The target is a heme-binding protein from Bacteroidota, and the starting design is a 72-residue helical minibinder. Nothing here is measured in the lab: structures and outcomes alike are computed predictions.

Target: MFPPPTRPQLPATNAAAPTARYVATVEQLTLRAALEMADRVRAKAATLDKQVAVVGVGGQFVLRTRGDGVGPHNTEAARRKAYTALSTNTATLLLGRNARNNPDTQNLNTLPELLLLSGGVPLFHNGQVIGGIGVAGGGGP

Starting design: SDEDENEDILIAINYAMVVAEILGSIKEAIKILKEALERAKKIKDSKTRDKIIKQIEELLKEYEKREKEDDD

Predicted complex (target, then binder):
């Protein structure tokens, strides 16, 4: 039984502790995935008045669509729903329901970037929220 | 490719959440998830397969519970 040759025993595979780094790697939803989901949502809803927005980690747009005849207010609503779901890790239908039953959750309505209306869902990969998708305009009844 | 299939399974899982939570059809979401589960069982890499199956099964458990509560 002989030790390995003269190479040091603390190789690069002994990565530094995960603290005190300048950068982090994050997973970002691809445009391809966002387009496919938006296409499925619009096909399923079977209406020209749907607005779909997809945001990635950090809340920036990956995709924004406007159906024919959709008003500009619904364009912004879809984005806010996507952002709300991303930010809270919670579908906005559930979040809105919880707000009716819980004063602390109801205070989220005061934040200008959030919208607790039904139509937002977080997007997951490996148990992590990596984005959000929002639908407005004709998406309800 | 194998990567494309895994990606499509992941898209289907997240789309099922949209169907349940936005489009209002828990039954359809369950159907999508069951189909995705059968596709996920065929994934050859065990680490990837087990993670995806766990994600699908957790969603199925939640949505099947909610379906029963909605069926009066």
């Amino acid at each position: 039984m002989f030790p390995p040759p003269t190479r040091p025993q603390l190789p690069a595979t002994n990565a530094a502790a995960p603290t005190a780094r300048y950068v982090a790697t994050v997973e970002q939803l691809t445009l391809r995935a966002a387009l496919e989901m938006a296409d499925r949502v619009r096909a399923k809803a079977a209406t020209l008045d749907k607005q779909v927005a997809v945001v990635g980690v950090g809340g920036q747009f990956v995709l924004r669509t406007r159906g024919d005849g959709v008003g500009p207010h619904n364009t912004e609503a879809a984005r806010r729903k996507a952002y709300t779901a991303l930010s809270t890790n919670t579908a906005t239908l559930l979040l809105g329901r919880n707000a009716r039953n819980n004063p602390d959750t109801q205070n989220l309505n005061t934040l200008p970037e959030l919208l607790l209306l039904s139509g937002g869902v977080p997007l997951f990969h490996n148990g992590q929220v990596i984005g959000g998708i929002g639908v407005a305009g004709g998406g309800g009844p | 490719s194998d990567e494309d299939e895994n990606e499509d399974i992941l898209i289907a899982i997240n789309y099922a959440m949209v169907v349940a939570e936005i489009l209002g059809s828990i039954k359809e979401a369950i159907k999508i998830l069951k189909e995705a589960l059968e596709r996920a069982k065929k994934i050859k890499d065990s680490k990837t397969r087990d993670k995806i199956i766990k994600q699908i099964e957790e969603l199925l458990k939640e949505y099947e519970k909610r379906e029963k509560e909605d069926d009066d």

The binder lays helix 1 along the target. Near its middle, binder N14 hydrogen-bonds to the backbone of target F124, while binder V18 and I22 rest on a largely nonpolar surface that includes target V121, I133 and V135. Binder I11 and Y15 lean against a neighbouring target helix. That helix also supplies salt bridges: target R32 pairs with binder D4 and E7, R40 with binder D8, and K44 with E28 on binder helix 2.

## Trial 1: D4N/Q55L

With D4N/Q55L in place, the binder is predicted to fall far short of the working design. Beforehand, D4 pairs with target R32, and Q55 on helix 3 grazes target F124. The variant cannot be placed reliably, so the lost charge and the lost amide cannot be weighed separately.

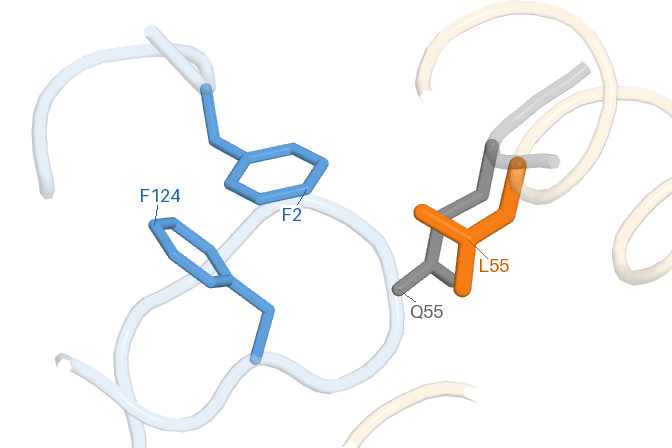
Q55L beside target F2 and F124, with the old side chain gray, the new one orange and target residues blue. The close-ups each come from a single predicted structure, whose polar contacts are dashed; the description keeps to bonds found in a majority of the models.

## Trial 2: Y15L

Think of Y15L as a downgrade to predicted binding. Tyrosine lies against target R40 and V41 and hydrogen-bonds to the R40 backbone. Leucine, shorter and without a hydroxyl, keeps only the packing against R40. Binder E7 and D8 also lose their salt bridges, suggesting that the ring helps seat helix 1.

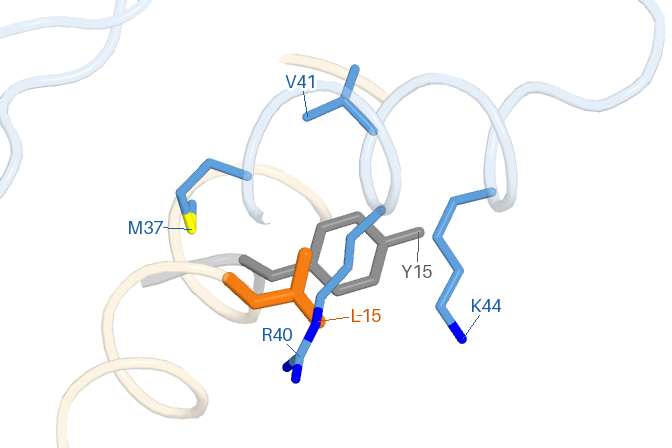
Y15L with target M37, R40, V41 and K44.

## Trial 3: I22M

In the I22M variant, modelled recognition of the target is about the same. Flexible, nonpolar methionine meets target G119, G120, V121 and V135, just as isoleucine does. Nearby, binder V18 trades target I133 for V121, and binder Y15 reaches target K44. The working design keeps I22.

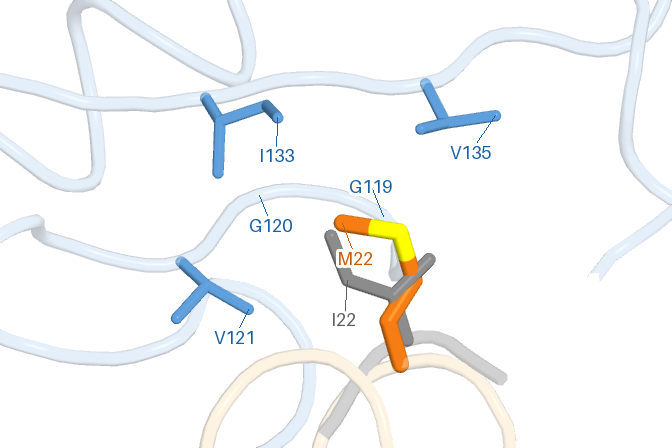
I22M with target G119, G120, V121, I133 and V135.

## Trial 4: E7A/N14V

Should E7A/N14V be made, recognition is expected to deteriorate sharply. Alanine cannot form E7's salt bridge to target R32, and valine lacks the amide that suits N14 to the backbone of target F124. No dependable placement emerges, and either change could be responsible.

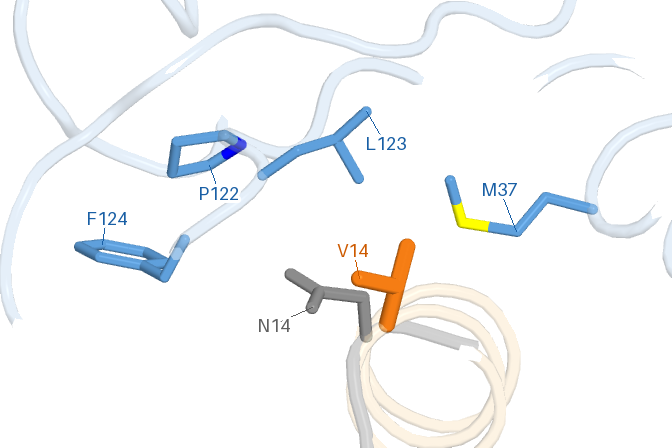
N14V overlaid on the earlier design's pose, near target M37, P122, L123 and F124.

## Trial 5: N14V/E28Q

The N14V/E28Q variant's computed binding falls far below the working design's. E28Q neutralizes the partner of target K44, while N14V again removes the amide facing target F124. The binder's position is uncertain, but the change shared with the previous trial casts suspicion on N14V.

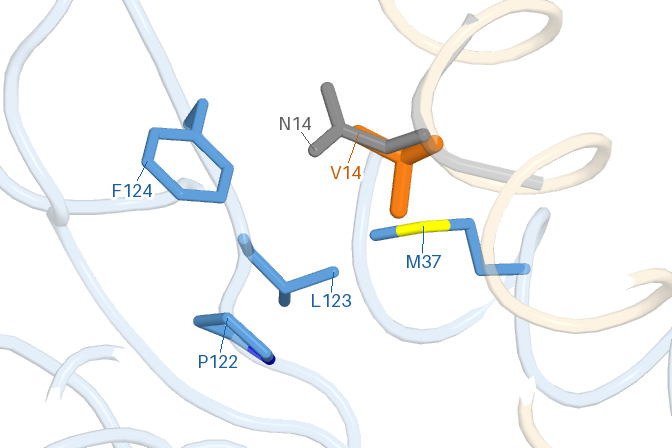
N14V from this variant, laid onto the earlier pose beside target M37, P122, L123 and F124.

## Trial 6: N14K

With N14K installed, the design is predicted to be a far inferior binder, and it finds no reliable seat. This isolates position 14. Lysine can donate hydrogen bonds, but it is probably too long, and its charge too costly to bury, where asparagine fits against target L123 and F124.

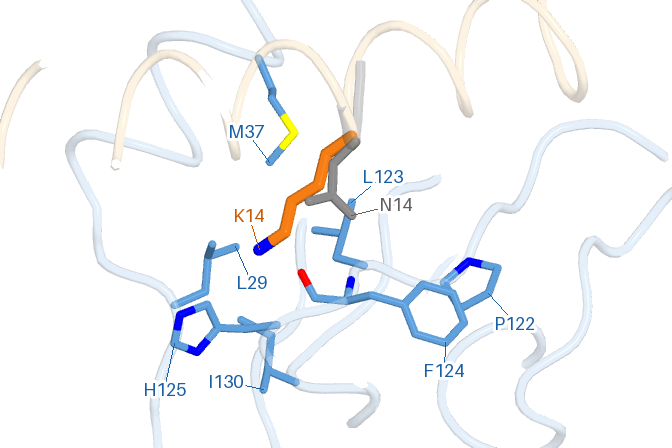
N14K overlaid on the earlier pose, among target residues including M37, L123, F124 and H125.

## Trial 7: E7I/V18I

With E7I/V18I in place, the modelled binder appears to underperform the working design. I7 gives up the bridge to target R32 and finds no lasting partner. The larger I18 adds target V41 and V121 to its I133 contact, but binder Y15 loses V41 and binder D8 loses target R40. Crowding at 18, the missing charge at 7, or both may be the cost.

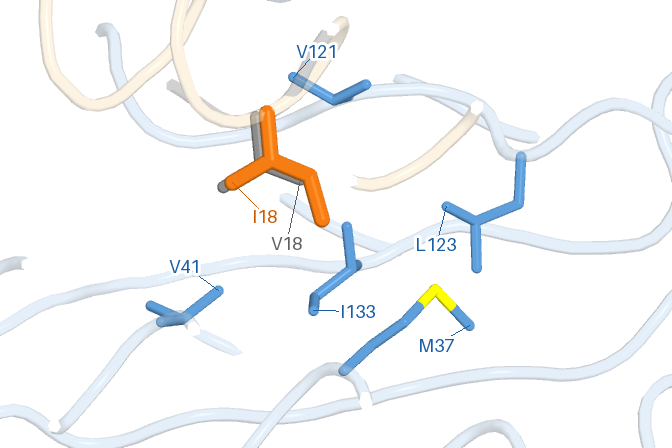
V18I with target M37, V41, V121, L123 and I133.

## Trial 8: D4N

Think of D4N as a neutral change for predicted binding. Uncharged N4 lets go of target R32, and binder E7 loses its bridge there too, so both pairings look dispensable. This points to Q55L, alone or in combination, as the source of the drop in trial 1. D4 stays.

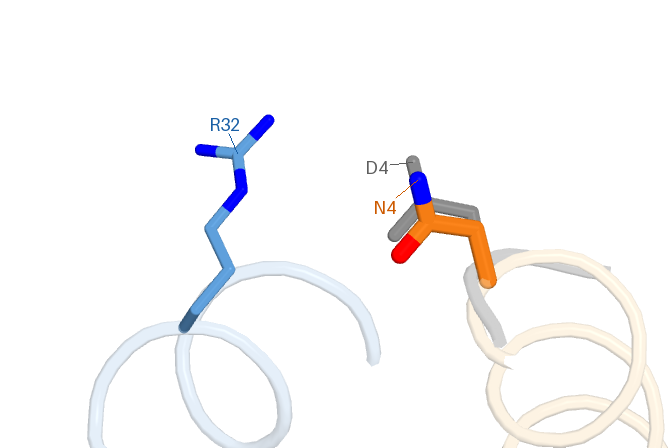
D4N beside target R32.

## Trial 9: N14I/E21D

In the N14I/E21D variant, predicted recognition is much poorer. Isoleucine's side chain cannot hydrogen-bond to target F124, and aspartate shortens the residue that rests on target A91 and V121. The new contacts are too uncertain to read, though earlier results make position 14 the likelier cause.

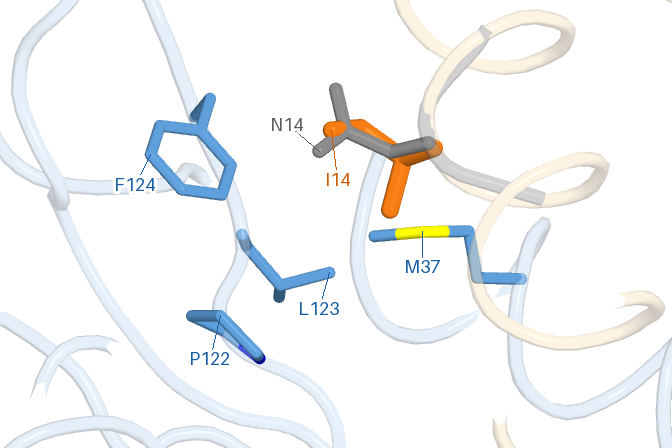
N14I superimposed on the earlier pose, with target M37, P122, L123 and F124.

## Trial 10: K51S

Should K51S be made, recognition is expected to continue essentially unaltered. On helix 3, lysine only brushes target N126, whereas serine hydrogen-bonds to it. A bond at the rim may gain little over bonding to water. The change is not carried forward.

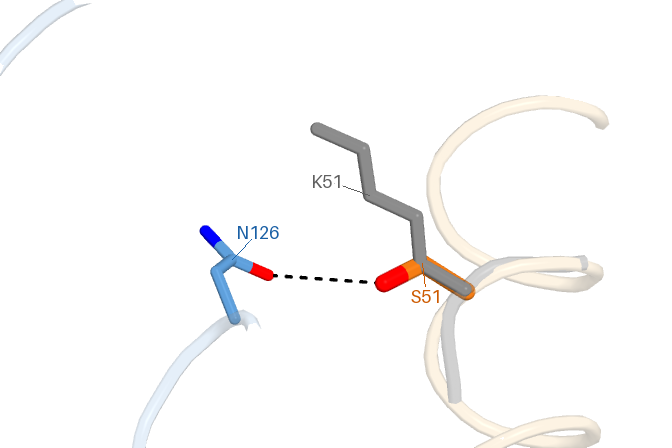
K51S beside target N126.

## Trial 11: E7K/E28A

The E7K/E28A variant's modelled binding trails the working design's. K7 puts a positive charge near target R32 in place of a salt bridge, and A28 hardly reaches target K44, which glutamate had paired with. Repulsion and lost attraction could both contribute along this basic face of the target helix.

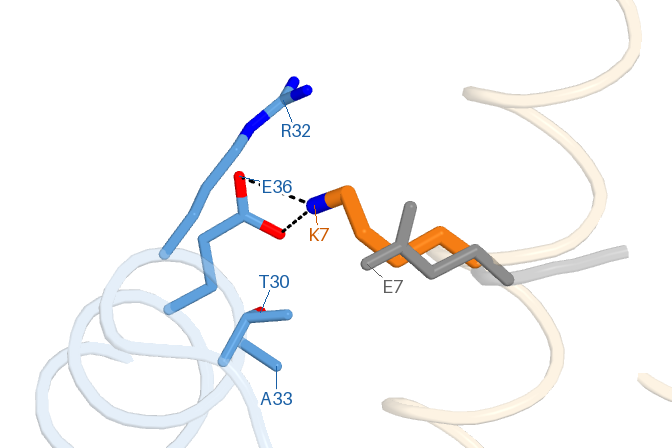
E7K with target T30, R32, A33 and E36.

## Trial 12: I22S

With I22S installed, the design is predicted to be a roughly equivalent binder. Serine keeps target G119 and V135, gives up G120 and V121, and hydrogen-bonds to the G119 backbone. Binder V19 gains target K44, while binder D8 loses its bridge. Bulk seems unnecessary here, though the change is not adopted.

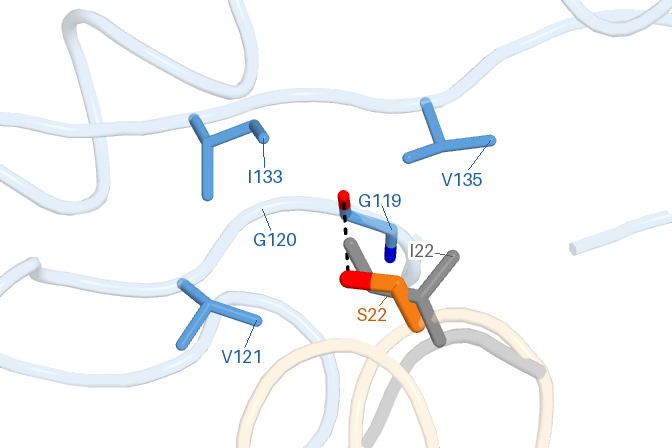
I22S with target G119, G120, V121, I133 and V135.

## Trial 13: N14L

With N14L in place, the binder appears far weaker in prediction than the working design, with no trustworthy placement. Leucine is close to asparagine in size but nonpolar, which strengthens the inference that the hydrogen bond to the backbone of target F124 anchors helix 1.

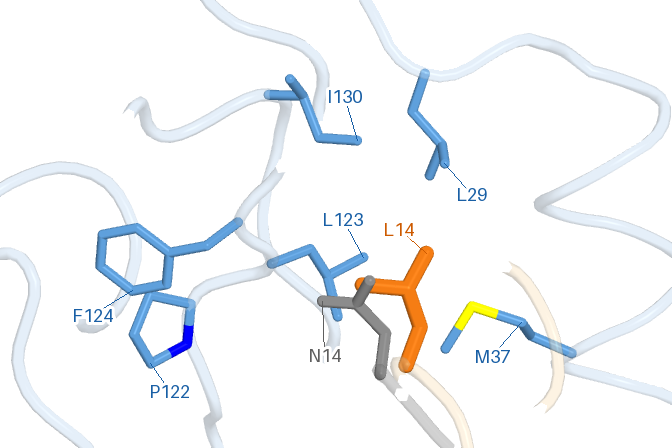
N14L overlaid on the earlier pose, among target residues including M37, P122, L123 and F124.

## Trial 14: L10I/Q55H

Think of L10I/Q55H as an upgrade to predicted binding. I10 keeps leucine's contact with target H125, and H55 settles against target F124, which glutamine only skimmed. Binder Y15 gains target M37, binder V18 shifts from target I133 to V121, and binder E7 loses its bridge. Packing of one ring against another is a plausible benefit, but neither change is tested alone. Both enter the working design.

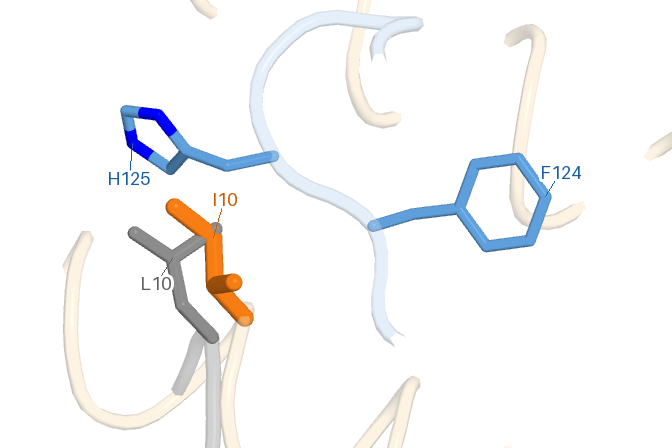
L10I with target F124 and H125.

## Trial 15: E28R

In the E28R variant, computed recognition is essentially intact. In the updated working design, E28 only grazes target K44, so there may be little to lose. Arginine brings a like charge near K44, and binder D8, I11 and L23 shed contacts; why this costs so little is unclear. E28 stays.

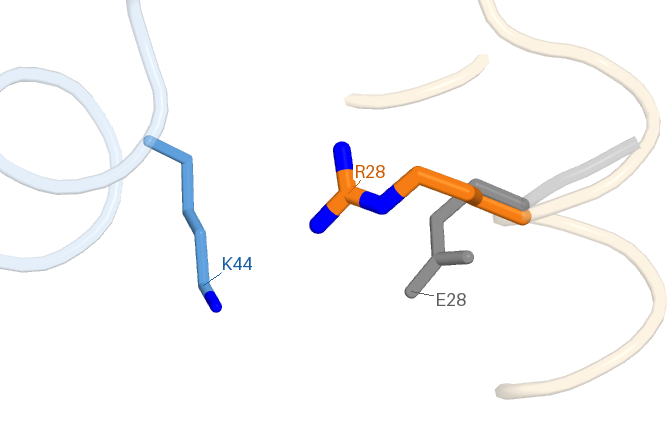
E28R beside target K44.

## Trial 16: I22A

Should I22A be made, recognition is predicted to improve. Alanine retains target G119 and V135 while releasing G120 and V121. Binder V18 regains target I133 and binder V19 meets target K44, although binder E21 leaves V121. A small side chain may let the helix settle against this flat, glycine-containing patch; with serine, burying a hydroxyl may have offset that benefit. I22A joins the working design.

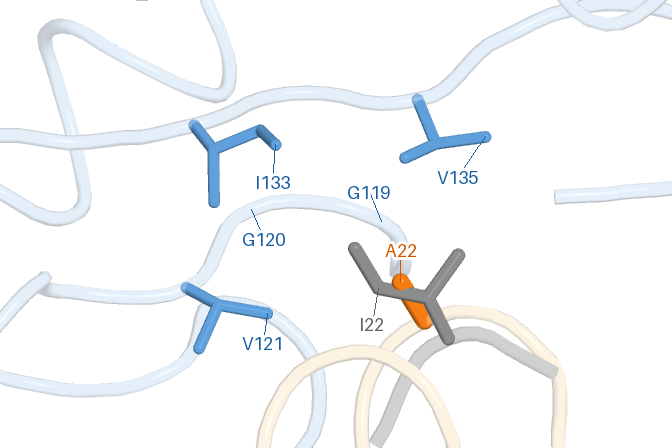
I22A with target G119, G120, V121, I133 and V135.

## Trial 17: M17F/L23D

The M17F/L23D variant's predicted binding falls below the working design's. F17 touches target V121 and F124 as methionine does, while D23 gives up leucine's packing against target K44 without forming a salt bridge. Despite gains at binder E21 and K51, binder I10 loses target H125, and N14 loses both target L123 and its bond to F124. That disturbed anchor could explain the result, whichever change causes it.

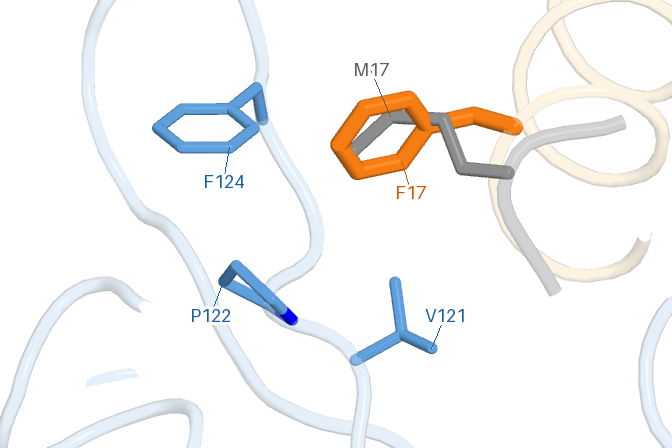
M17F with target V121, P122 and F124.

## Trial 18: I11L

With I11L installed, the design is expected to prove a comparable binder. Leucine keeps isoleucine's contacts with target E36 and M37 and adds R40, while binder N14 slips away from M37. Either nonpolar shape seems to suit this stretch of target helix, and I11 stays.

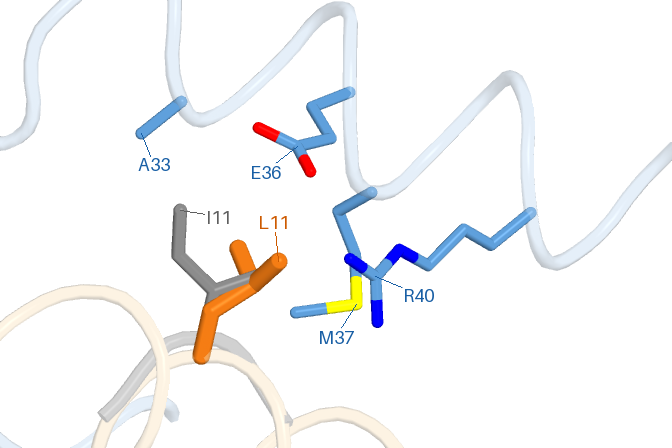
I11L with target A33, E36, M37 and R40.

## Trial 19: E21N/R66W

With E21N/R66W in place, the modelled binder appears to match the working design. N21 keeps glutamate's contact with target A91. On helix 3, tryptophan removes a positive charge near target R97 and rests on target L93. This looks favorable, and the contacts do not explain the lack of gain. Neither change is kept.

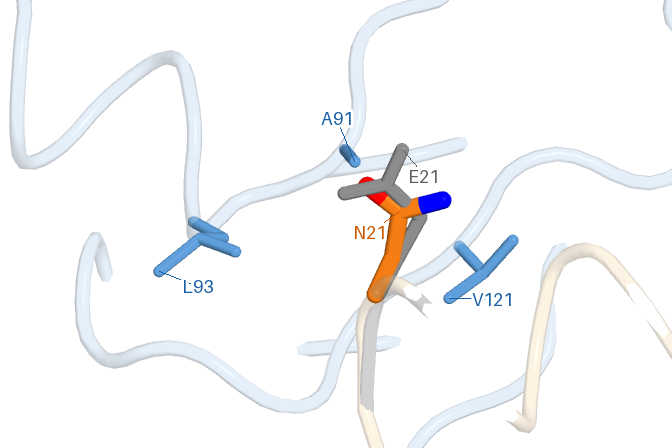
E21N with target A91, L93 and V121.

## The final design

The best design carries L10I/I22A/Q55H. Its predicted binding is far better than the starting design's, and its interface is modelled with confidence.

Final sequence: SDEDENEDIIIAINYAMVVAEALGSIKEAIKILKEALERAKKIKDSKTRDKIIKHIEELLKEYEKREKEDDD

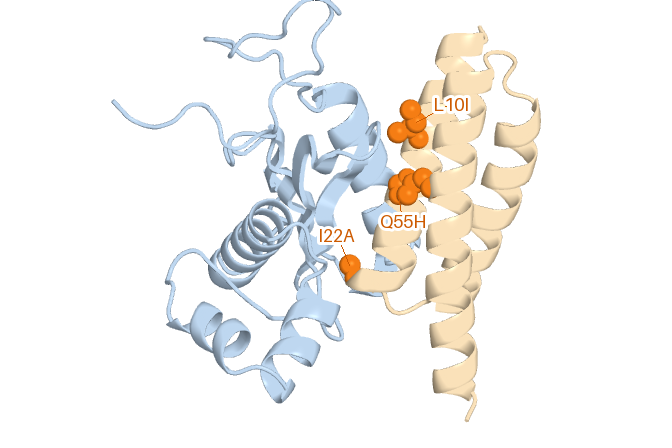
The final complex, with the target pale blue, the binder pale orange and the side chains changed by L10I/I22A/Q55H as orange spheres.

## What this target wants

Above all, the predictions favor asparagine at binder position 14, hydrogen-bonded to the backbone of target F124. Every variant replacing it fares far worse. Around it they favor tyrosine over leucine at 15, against target M37, R40 and V41, and a nonpolar helix face formed by binder I10, I11 or L11, M17 and V18.

At binder position 22, facing target G119 and V135, alanine does better than isoleucine, while methionine and serine only match isoleucine. Histidine at 55, against target F124, is favored together with isoleucine at 10.

The salt bridges to target R32 and K44 appear less important, since each site tolerates a change on its own, although E7K/E28A weakens predicted binding. The predictions also disfavor E7I/V18I, M17F/L23D and probably leucine at 55. Extra contacts at the rim bring no clear gain, so the priority is a well-seated helix 1 with its N14 hydrogen bond intact.